User: The target is protein E6 from non-primate mammal papillomaviruses.

Target sequence: MDNPKTVHDLLALFELALDDLQLCCVYCMCALTRRELILFDYRTLFLVWRKGIPYAVCDPCLRGAAKIQLWRYFERSVSVSTFEFETGTPLGDADVRCAGCCKYLGEEEKLLMVEENRRVHQIGDKWRGVCIRCRQGFRR

Starting binder sequence: NALEDVEENIEEAIEILIDLIEYFNEFVSSSSSSGISEEELKEFSKAFNHLFKKLMSLIREYQALKSQ

Predicted structure:
């Protein structure tokens, strides 16, 4: 049996309301707040299953994990045009997550990246942009 | 152009490295009573070495392009 990947898949599978769900952070073991559960699902983050128990990631640990990914695996940053040339995919059609919070970038966020001449970061084998809320933490 | 691209990458690598150093300094300051575990120091060293190697490689590329 495949374990559900997201909070909403978990709720649907077990016919639970969000208020019935209590998940702990996989790193610090603190219970996520209702707000954190909503944000985790909004960001399309995936549950971590250990011994049949689903875990999520609280916001402080998510931020720390994102910084560790950047510090450990940063390769380069490129212009949007270079990204599109090398991948063969327009930014608007690409599934790109934010380097700061890991959520998938929305259409408006991708358009703002183009308008503001933002860079696309290569972090390991993944490409990351910057969402509206995280961009103050990045040079470009 | 290639020179401008390498310049931008150097600046980005420097900012990321500064962010790592500032994080580690704050972490060390807040851990005064327990000190730094060997695992934490090892992880910092890996991240620092990775970024430093990227920065040095970018600087060599910049120098090569500028001499053309």
């Amino acid at each position: 049996m495949d374990n559900p990947k997201t909070v909403h898949d978990l709720l649907a599978l077990f016919e639970l309301a969000l208020d019935d769900l209590q998940l702990c952070c996989v790193y610090c073991m603190c219970a996520l707040t209702r707000r954190e559960l909503i944000l985790f699902d909004y960001r399309t983050l995936f549950l971590v299953w250990r011994k049949g128990i689903p875990y999520a990631v609280c916001d402080p640990c998510l931020r720390g994990a994102a910084k560790i990914q950047l510090w450990r695996y940063f390769e380069r940053s490129v212009s949007v045009s270079t990204f599109e040339f090398e991948t063969g995919t327009p930014l608007g059609d690409a599934d790109v997550r934010c380097a700061g919070c890991c959520k998938y970038l929305g259409e408006e966020e991708k358009l703002l990246m183009v308008e503001e001449n933002r860079r696309v970061h290569q972090i390991g084998d993944k490409w990351r942009g910057v969402c509206i809320r995280c961009r103050q933490g990045f040079r470009r | 152009n290639a020179l401008e691209d390498v310049e931008e990458n150097i600046e980005e690598a420097i900012e990321i490295l500064i962010d790592l150093i500032e994080y580690f300094n704050e972490f060390v300051s807040s851990s005064s009573s327990s000190g730094i575990s060997e695992e934490e120091l090892k992880e910092f060293s890996k991240a620092f070495n990775h970024l430093f190697k990227k920065l040095m490689s970018l600087i060599r590329e910049y120098q090569a392009l500028k001499s053309q």

All structures and binding effects discussed here are computed, not measured.

Binder N9 lies against target R76 and hydrogen-bonds to the backbone of target S77. Could N9->Q boost predicted affinity?

Model: No, it likely reduces binding. The model finds no reliable way to dock this design. Glutamine keeps the amide but is longer, and may not fit so close to the target's strand.

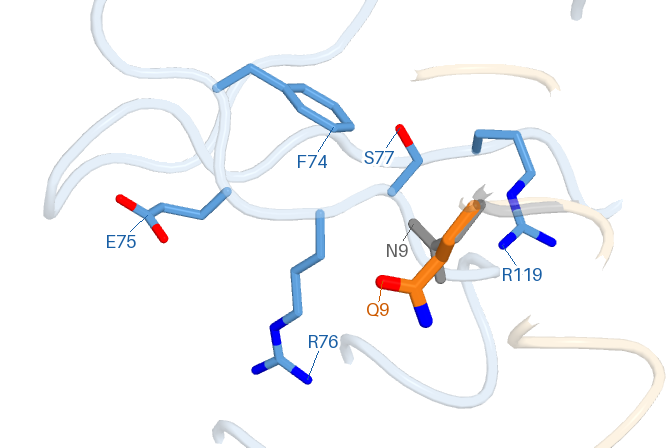
N9->Q near target F74, R76 and S77, with the old side chain gray, the new one orange and target residues blue. Dashes in these pictures mark polar contacts in a single prediction; some don't hold up in repeat predictions, and the text doesn't count them.

User: Binder L20 rests on target W71. Does L20->N improve complementarity?

Model: No, predicted binding is essentially unchanged. Asparagine still touches W71, although binder L51 loses contact with target F74. A polar side chain of similar size seems tolerable here. The starting design remains the template, the best so far on which each new design is built.

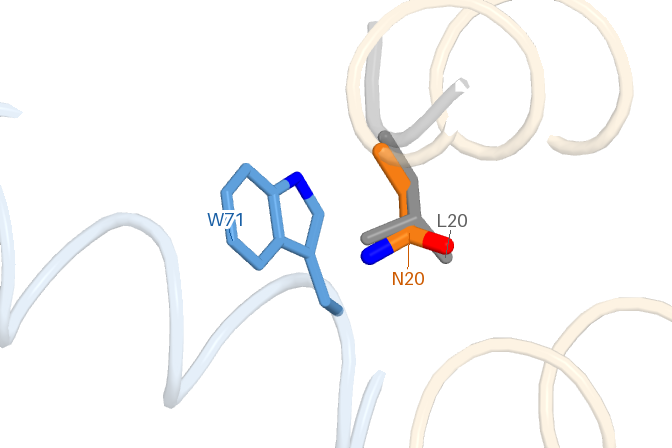
L20->N beside target W71.

User: Binder E43 forms a salt bridge with target R72. Binder H50 touches target R72 and Y73 and hydrogen-bonds to the backbone of R72 and F74. Is binding preserved in E43->D/H50->R?

Model: No, predicted binding falls sharply, and no dependable complex emerges. Arginine may disrupt the histidine's hydrogen bonds while bringing positive charge close to R72, but this design cannot separate the two replacements.

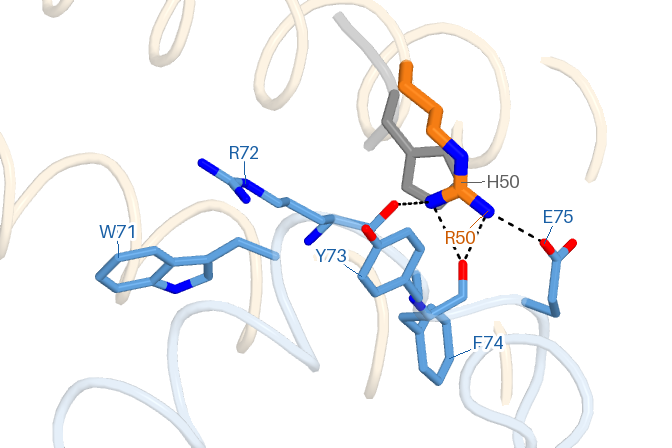
H50->R with target R72, Y73 and F74.

User: Binder E12, in the first helix, sits against target F74 and H121. Does E12->P compromise binding relative to the template?

Model: Yes, the prediction is worse, and the binder's placement becomes uncertain. Proline lacks the backbone NH that a helix needs, so it probably distorts this part of the binding surface.

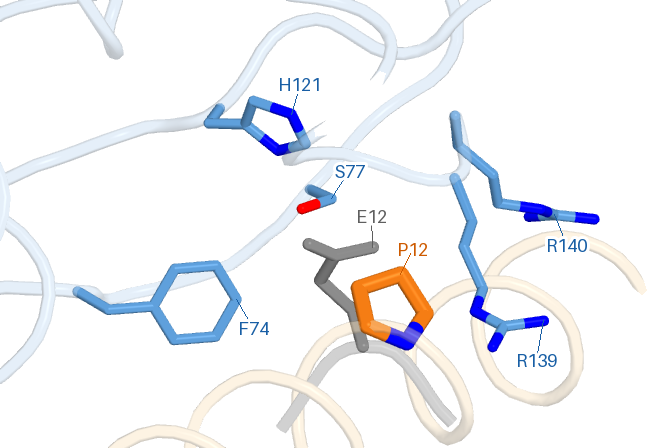
E12->P near target F74 and H121.

User: Binder E11 lies along target R139 and forms a salt bridge with it. Is E11->D an improvement or a regression?

Model: Neither; it is predicted to perform on par. Aspartate keeps both interactions, and binder N9 gains a contact with target S77. The flexible arginine can presumably reach a shorter acid. The template stays.

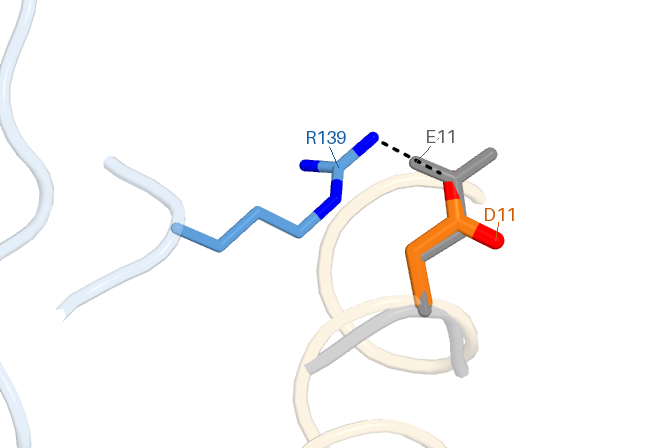
E11->D beside target R139.

User: Binder L51, in the second helix, contacts target W71 and F74. Does L51->A undermine what the template does well?

Model: Yes, it undermines predicted binding, and the model cannot settle on an arrangement. Alanine probably leaves a gap beside these aromatic rings and may also loosen the packing between the binder's helices.

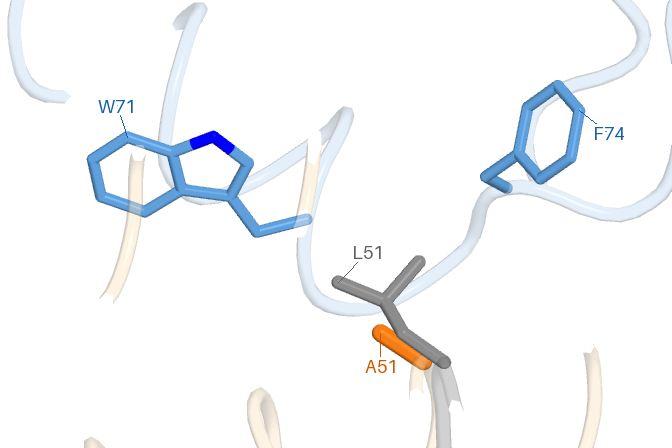
L51->A with target W71 and F74.

User: Binder E11 pairs with target R139, while binder K46 sits against target R72, positive beside positive. Could E11->Q/K46->E boost affinity?

Model: No, binding likely stays level. Q11 touches R139 without a salt bridge. E46 forms one with R72, but binder E43 loses its own, so the arginine simply changes partners. Gains and losses may cancel, and neither replacement is kept.

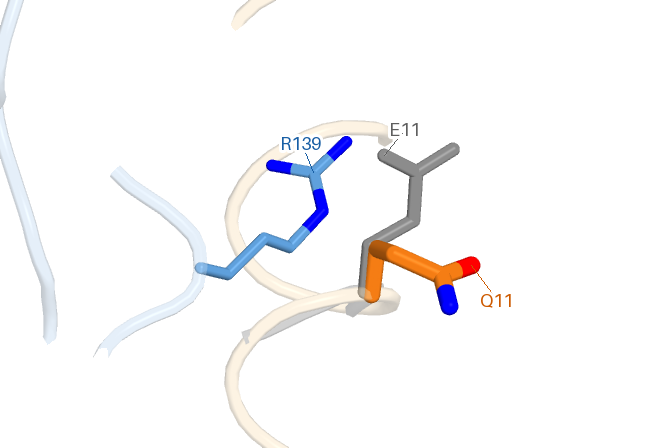
E11->Q beside target R139.

User: Does K46->W, replacing that same lysine next to target R72, improve complementarity?

Model: No, predicted binding worsens, with no trustworthy docked structure. Tryptophan removes the charge repulsion, but its rigid bulk may be harder to accommodate than a flexible lysine or glutamate.

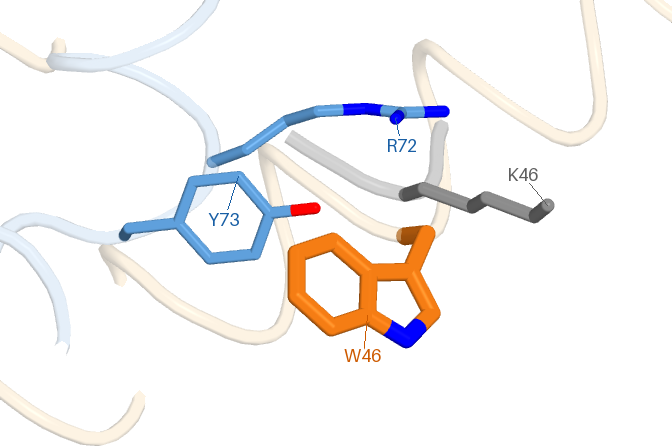
K46->W near target R72 and Y73.

User: Binder E15 only grazes target R139. Is binding preserved in E15->V?

Model: Yes, it is essentially preserved in the prediction. Valine also just brushes R139, while binder N9 and E12 pick up contacts with target S77. Position 15 seems to contribute little in this template, which stays as it is.

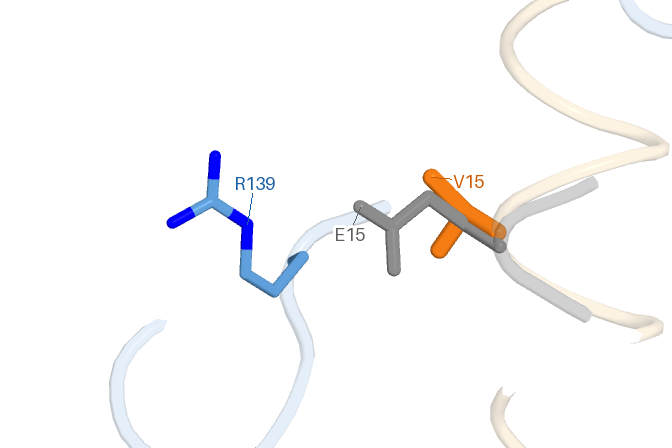
E15->V near target R139.

User: Does E12->V, at the binder position touching target F74 and H121, compromise binding?

Model: No, it is a predicted improvement and becomes the template. V12 keeps those contacts and adds target S77 and R140. Binder N9 also reaches S77. Nearby charges regroup: binder E11 gains a salt bridge to target R140 and binder E15 one to target R139, while binder E8 loses its bridge to R139 and E11 no longer lies along it. A nonpolar side chain probably suits the aromatic surface better than a carboxylate, and valine, unlike proline, preserves the helix's backbone hydrogen bonds.

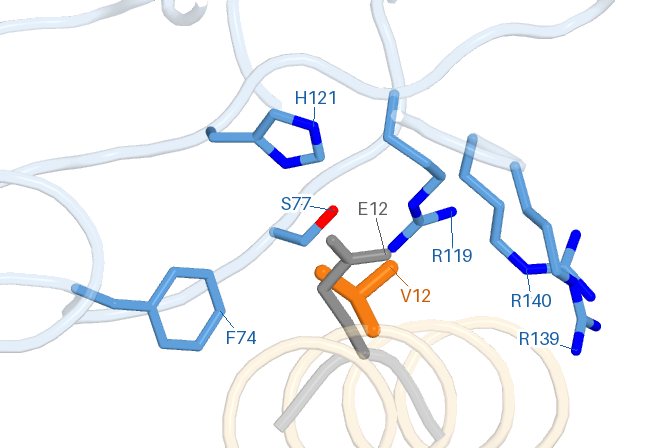
E12->V with target F74, S77, H121 and R140.

User: Binder N49 has no lasting contact with the target. Is N49->A an improvement or a regression?

Model: Neither; the prediction is on par, so the template stands. Alanine makes no steady contact either, which probably explains the indifference. Elsewhere, binder E15 trades its salt bridge with target R139 for a hydrogen bond to that residue's backbone.

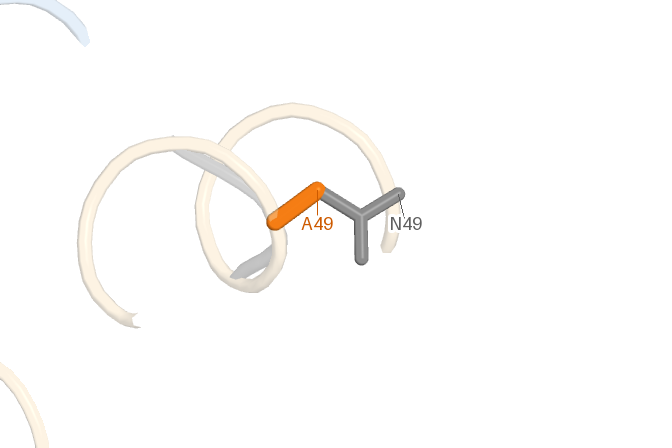
N49->A, with no target residue close enough to be drawn.

User: Binder N9 now touches target R76 and S77 and hydrogen-bonds to the S77 backbone. Does N9->T undermine the template's strengths?

Model: No, it builds on them in the prediction and is carried forward. T9 keeps R76 and the hydrogen bond, and leans on target F74 in place of S77. Binder D5 gains contact with target V78 and hydrogen bonds to target T82 and the S79 backbone. Binder V12, D19 and L51 lose packing against target S77, W71 and F74, respectively. Compact threonine offers both a hydroxyl and a methyl, and may let the helix settle against the strand where the longer glutamine could not.

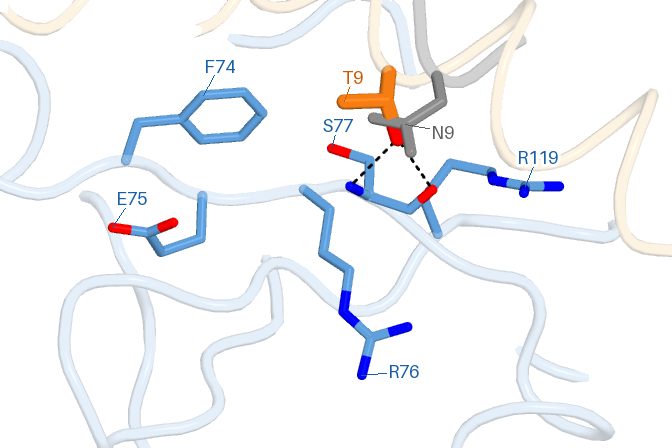
N9->T with target F74, R76 and S77.

User: Binder V12 contacts target F74 and H121, and binder E43 pairs with target R72. Could V12->L/E43->D boost affinity?

Model: No, binding likely stays level, and the template is unchanged. L12 touches the same rings and D43 keeps the salt bridge, though binder K46 stops resting on R72. Both replacements preserve the chemistry of their positions. This hints that H50->R caused the earlier drop with E43->D, although the template was different then.

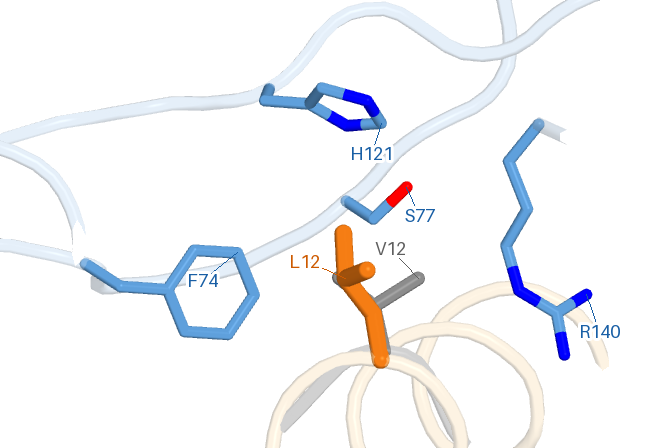
V12->L with target F74 and H121.

User: Binder A47 touches target W71 and R72, while binder Y62 makes no steady target contact. Does A47->M/Y62->R improve complementarity?

Model: Yes, predicted binding improves, and both replacements enter the template. M47 touches the same target residues, R62 stays out of the interface, and binder K46 no longer sits against the like-charged R72. Methionine may fill the space beside W71 more completely, but neither replacement is tried alone, so the credit cannot be assigned.

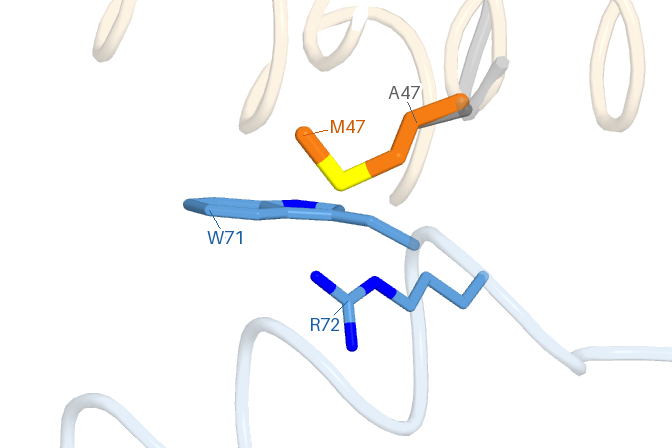
A47->M with target W71 and R72.

User: Binder I16 nestles against target L70, W71 and F74. Is binding preserved in I16->F?

Model: Yes, predicted binding is essentially preserved. F16 keeps L70 and F74, reaches target F138, and exchanges packing against W71 for a hydrogen bond from its own backbone. Binder L51 regains F74, but binder A13 loses it, and binder D19 loses its salt bridge to target K67 and its hydrogen bond to W71. The larger ring seems to trade contacts for no net gain, so I16 stays.

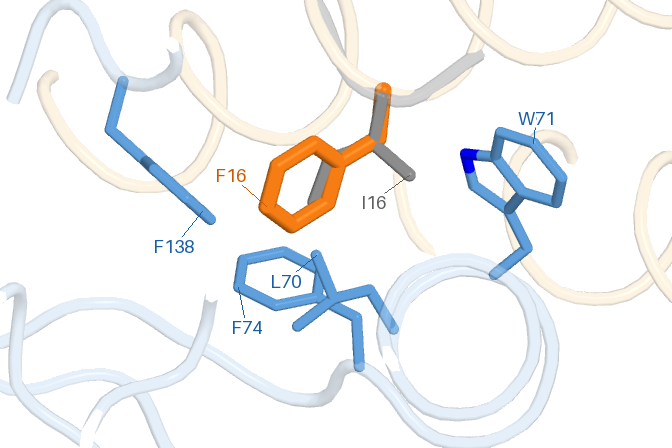
I16->F with target L70, W71, F74 and F138.

User: Binder D5 touches target V78, hydrogen-bonds to target T82 and the S79 backbone, and forms a salt bridge with target R119. Binder E43 pairs with target R72. Does D5->G/E43->A compromise binding?

Model: Yes, predicted binding is far worse. G5 merely skims target S77, and A43 has no steady partner. Removing acidic anchors at both ends of the interface probably explains the drop, though their separate shares are unknown.

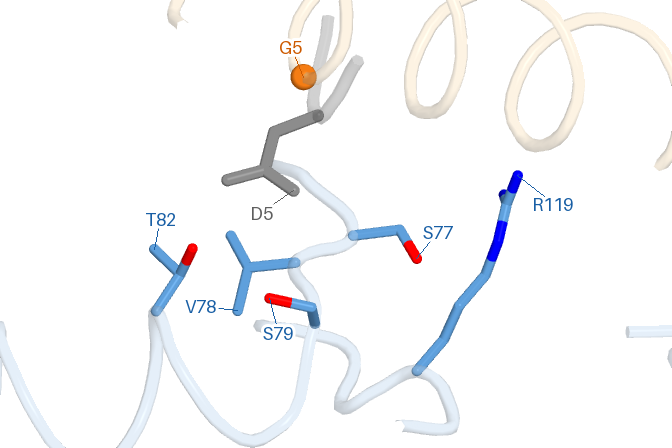
D5->G near target V78, S79, T82 and R119.

User: Binder F44 has no persistent contact with the target. Is F44->Y an improvement or a regression?

Model: Neither; it is predicted to match the template and is not kept. Tyrosine also stays clear of the target, so its hydroxyl apparently adds nothing to the interface.

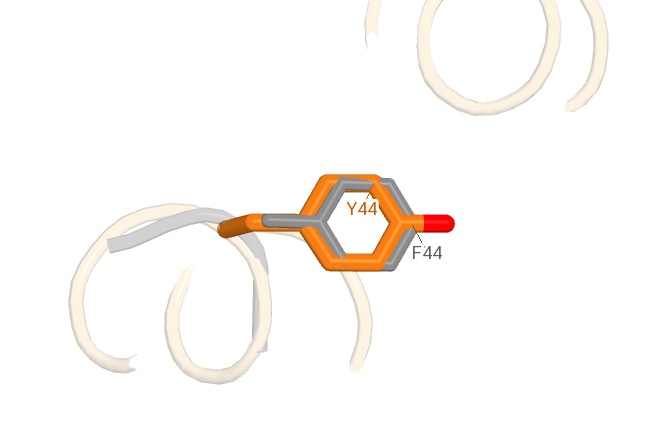
F44->Y, with no target residue near enough to be drawn.

User: Binder E43 holds its salt bridge with target R72. Does E43->W undermine what the template does well?

Model: Yes, it undermines predicted binding. W43 lies against target W71, but the salt bridge is gone. The aromatic contact apparently cannot replace an acid beside R72, which fits the tolerance of aspartate here.

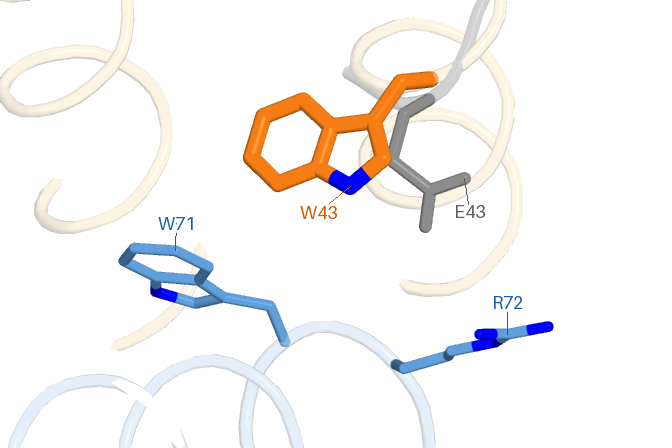
E43->W with target W71 and R72.

User: Which design is best overall, and what does this target want from a binder?

Model: The best carries N9->T/E12->V/A47->M/Y62->R. It is predicted to bind far better than the start, with a confidently modelled interface.

Its sequence is: NALEDVEETIEVAIEILIDLIEYFNEFVSSSSSSGISEEELKEFSKMFNHLFKKLMSLIRERQALKSQ

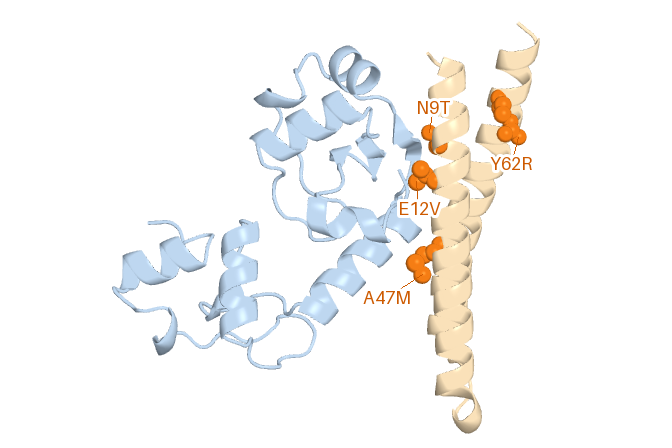
The final complex, with the target pale blue, the binder pale orange and side chains that differ from the start as orange spheres.

The predictions favor nonpolar side chains over the target's W71 and F74. Binder position 12 does well with valine, and leucine appears comparable. Position 16 accepts isoleucine or phenylalanine, and position 51 prefers leucine to alanine. Methionine at 47 is favored, though only seen together with R62. Binder A13, L20 and Y23 complete this surface, with position 20 tolerating asparagine.

Around that center, the predictions favor compact hydrogen-bonding residues along the target's backbone: binder T9 at S77, and binder H50 at R72 and F74. They also favor acids facing the target's basic residues, notably binder D5 at R119 and E43 at R72, though D5 and H50 are only ever replaced in pairs with E43. In the final model, binder E8, E11 and E15 pair with the target's R139 and R140 region, binder D19 with target K67, and binder K54 with target E75. Positions 11 and 15 appear forgiving, and the replacements at 44 and 49 make little difference.

The predictions argue against proline at binder position 12, glutamine at 9, alanine at 51, tryptophan at 43 or 46, the E43->D/H50->R pair, and removing the acids at 5 and 43 together.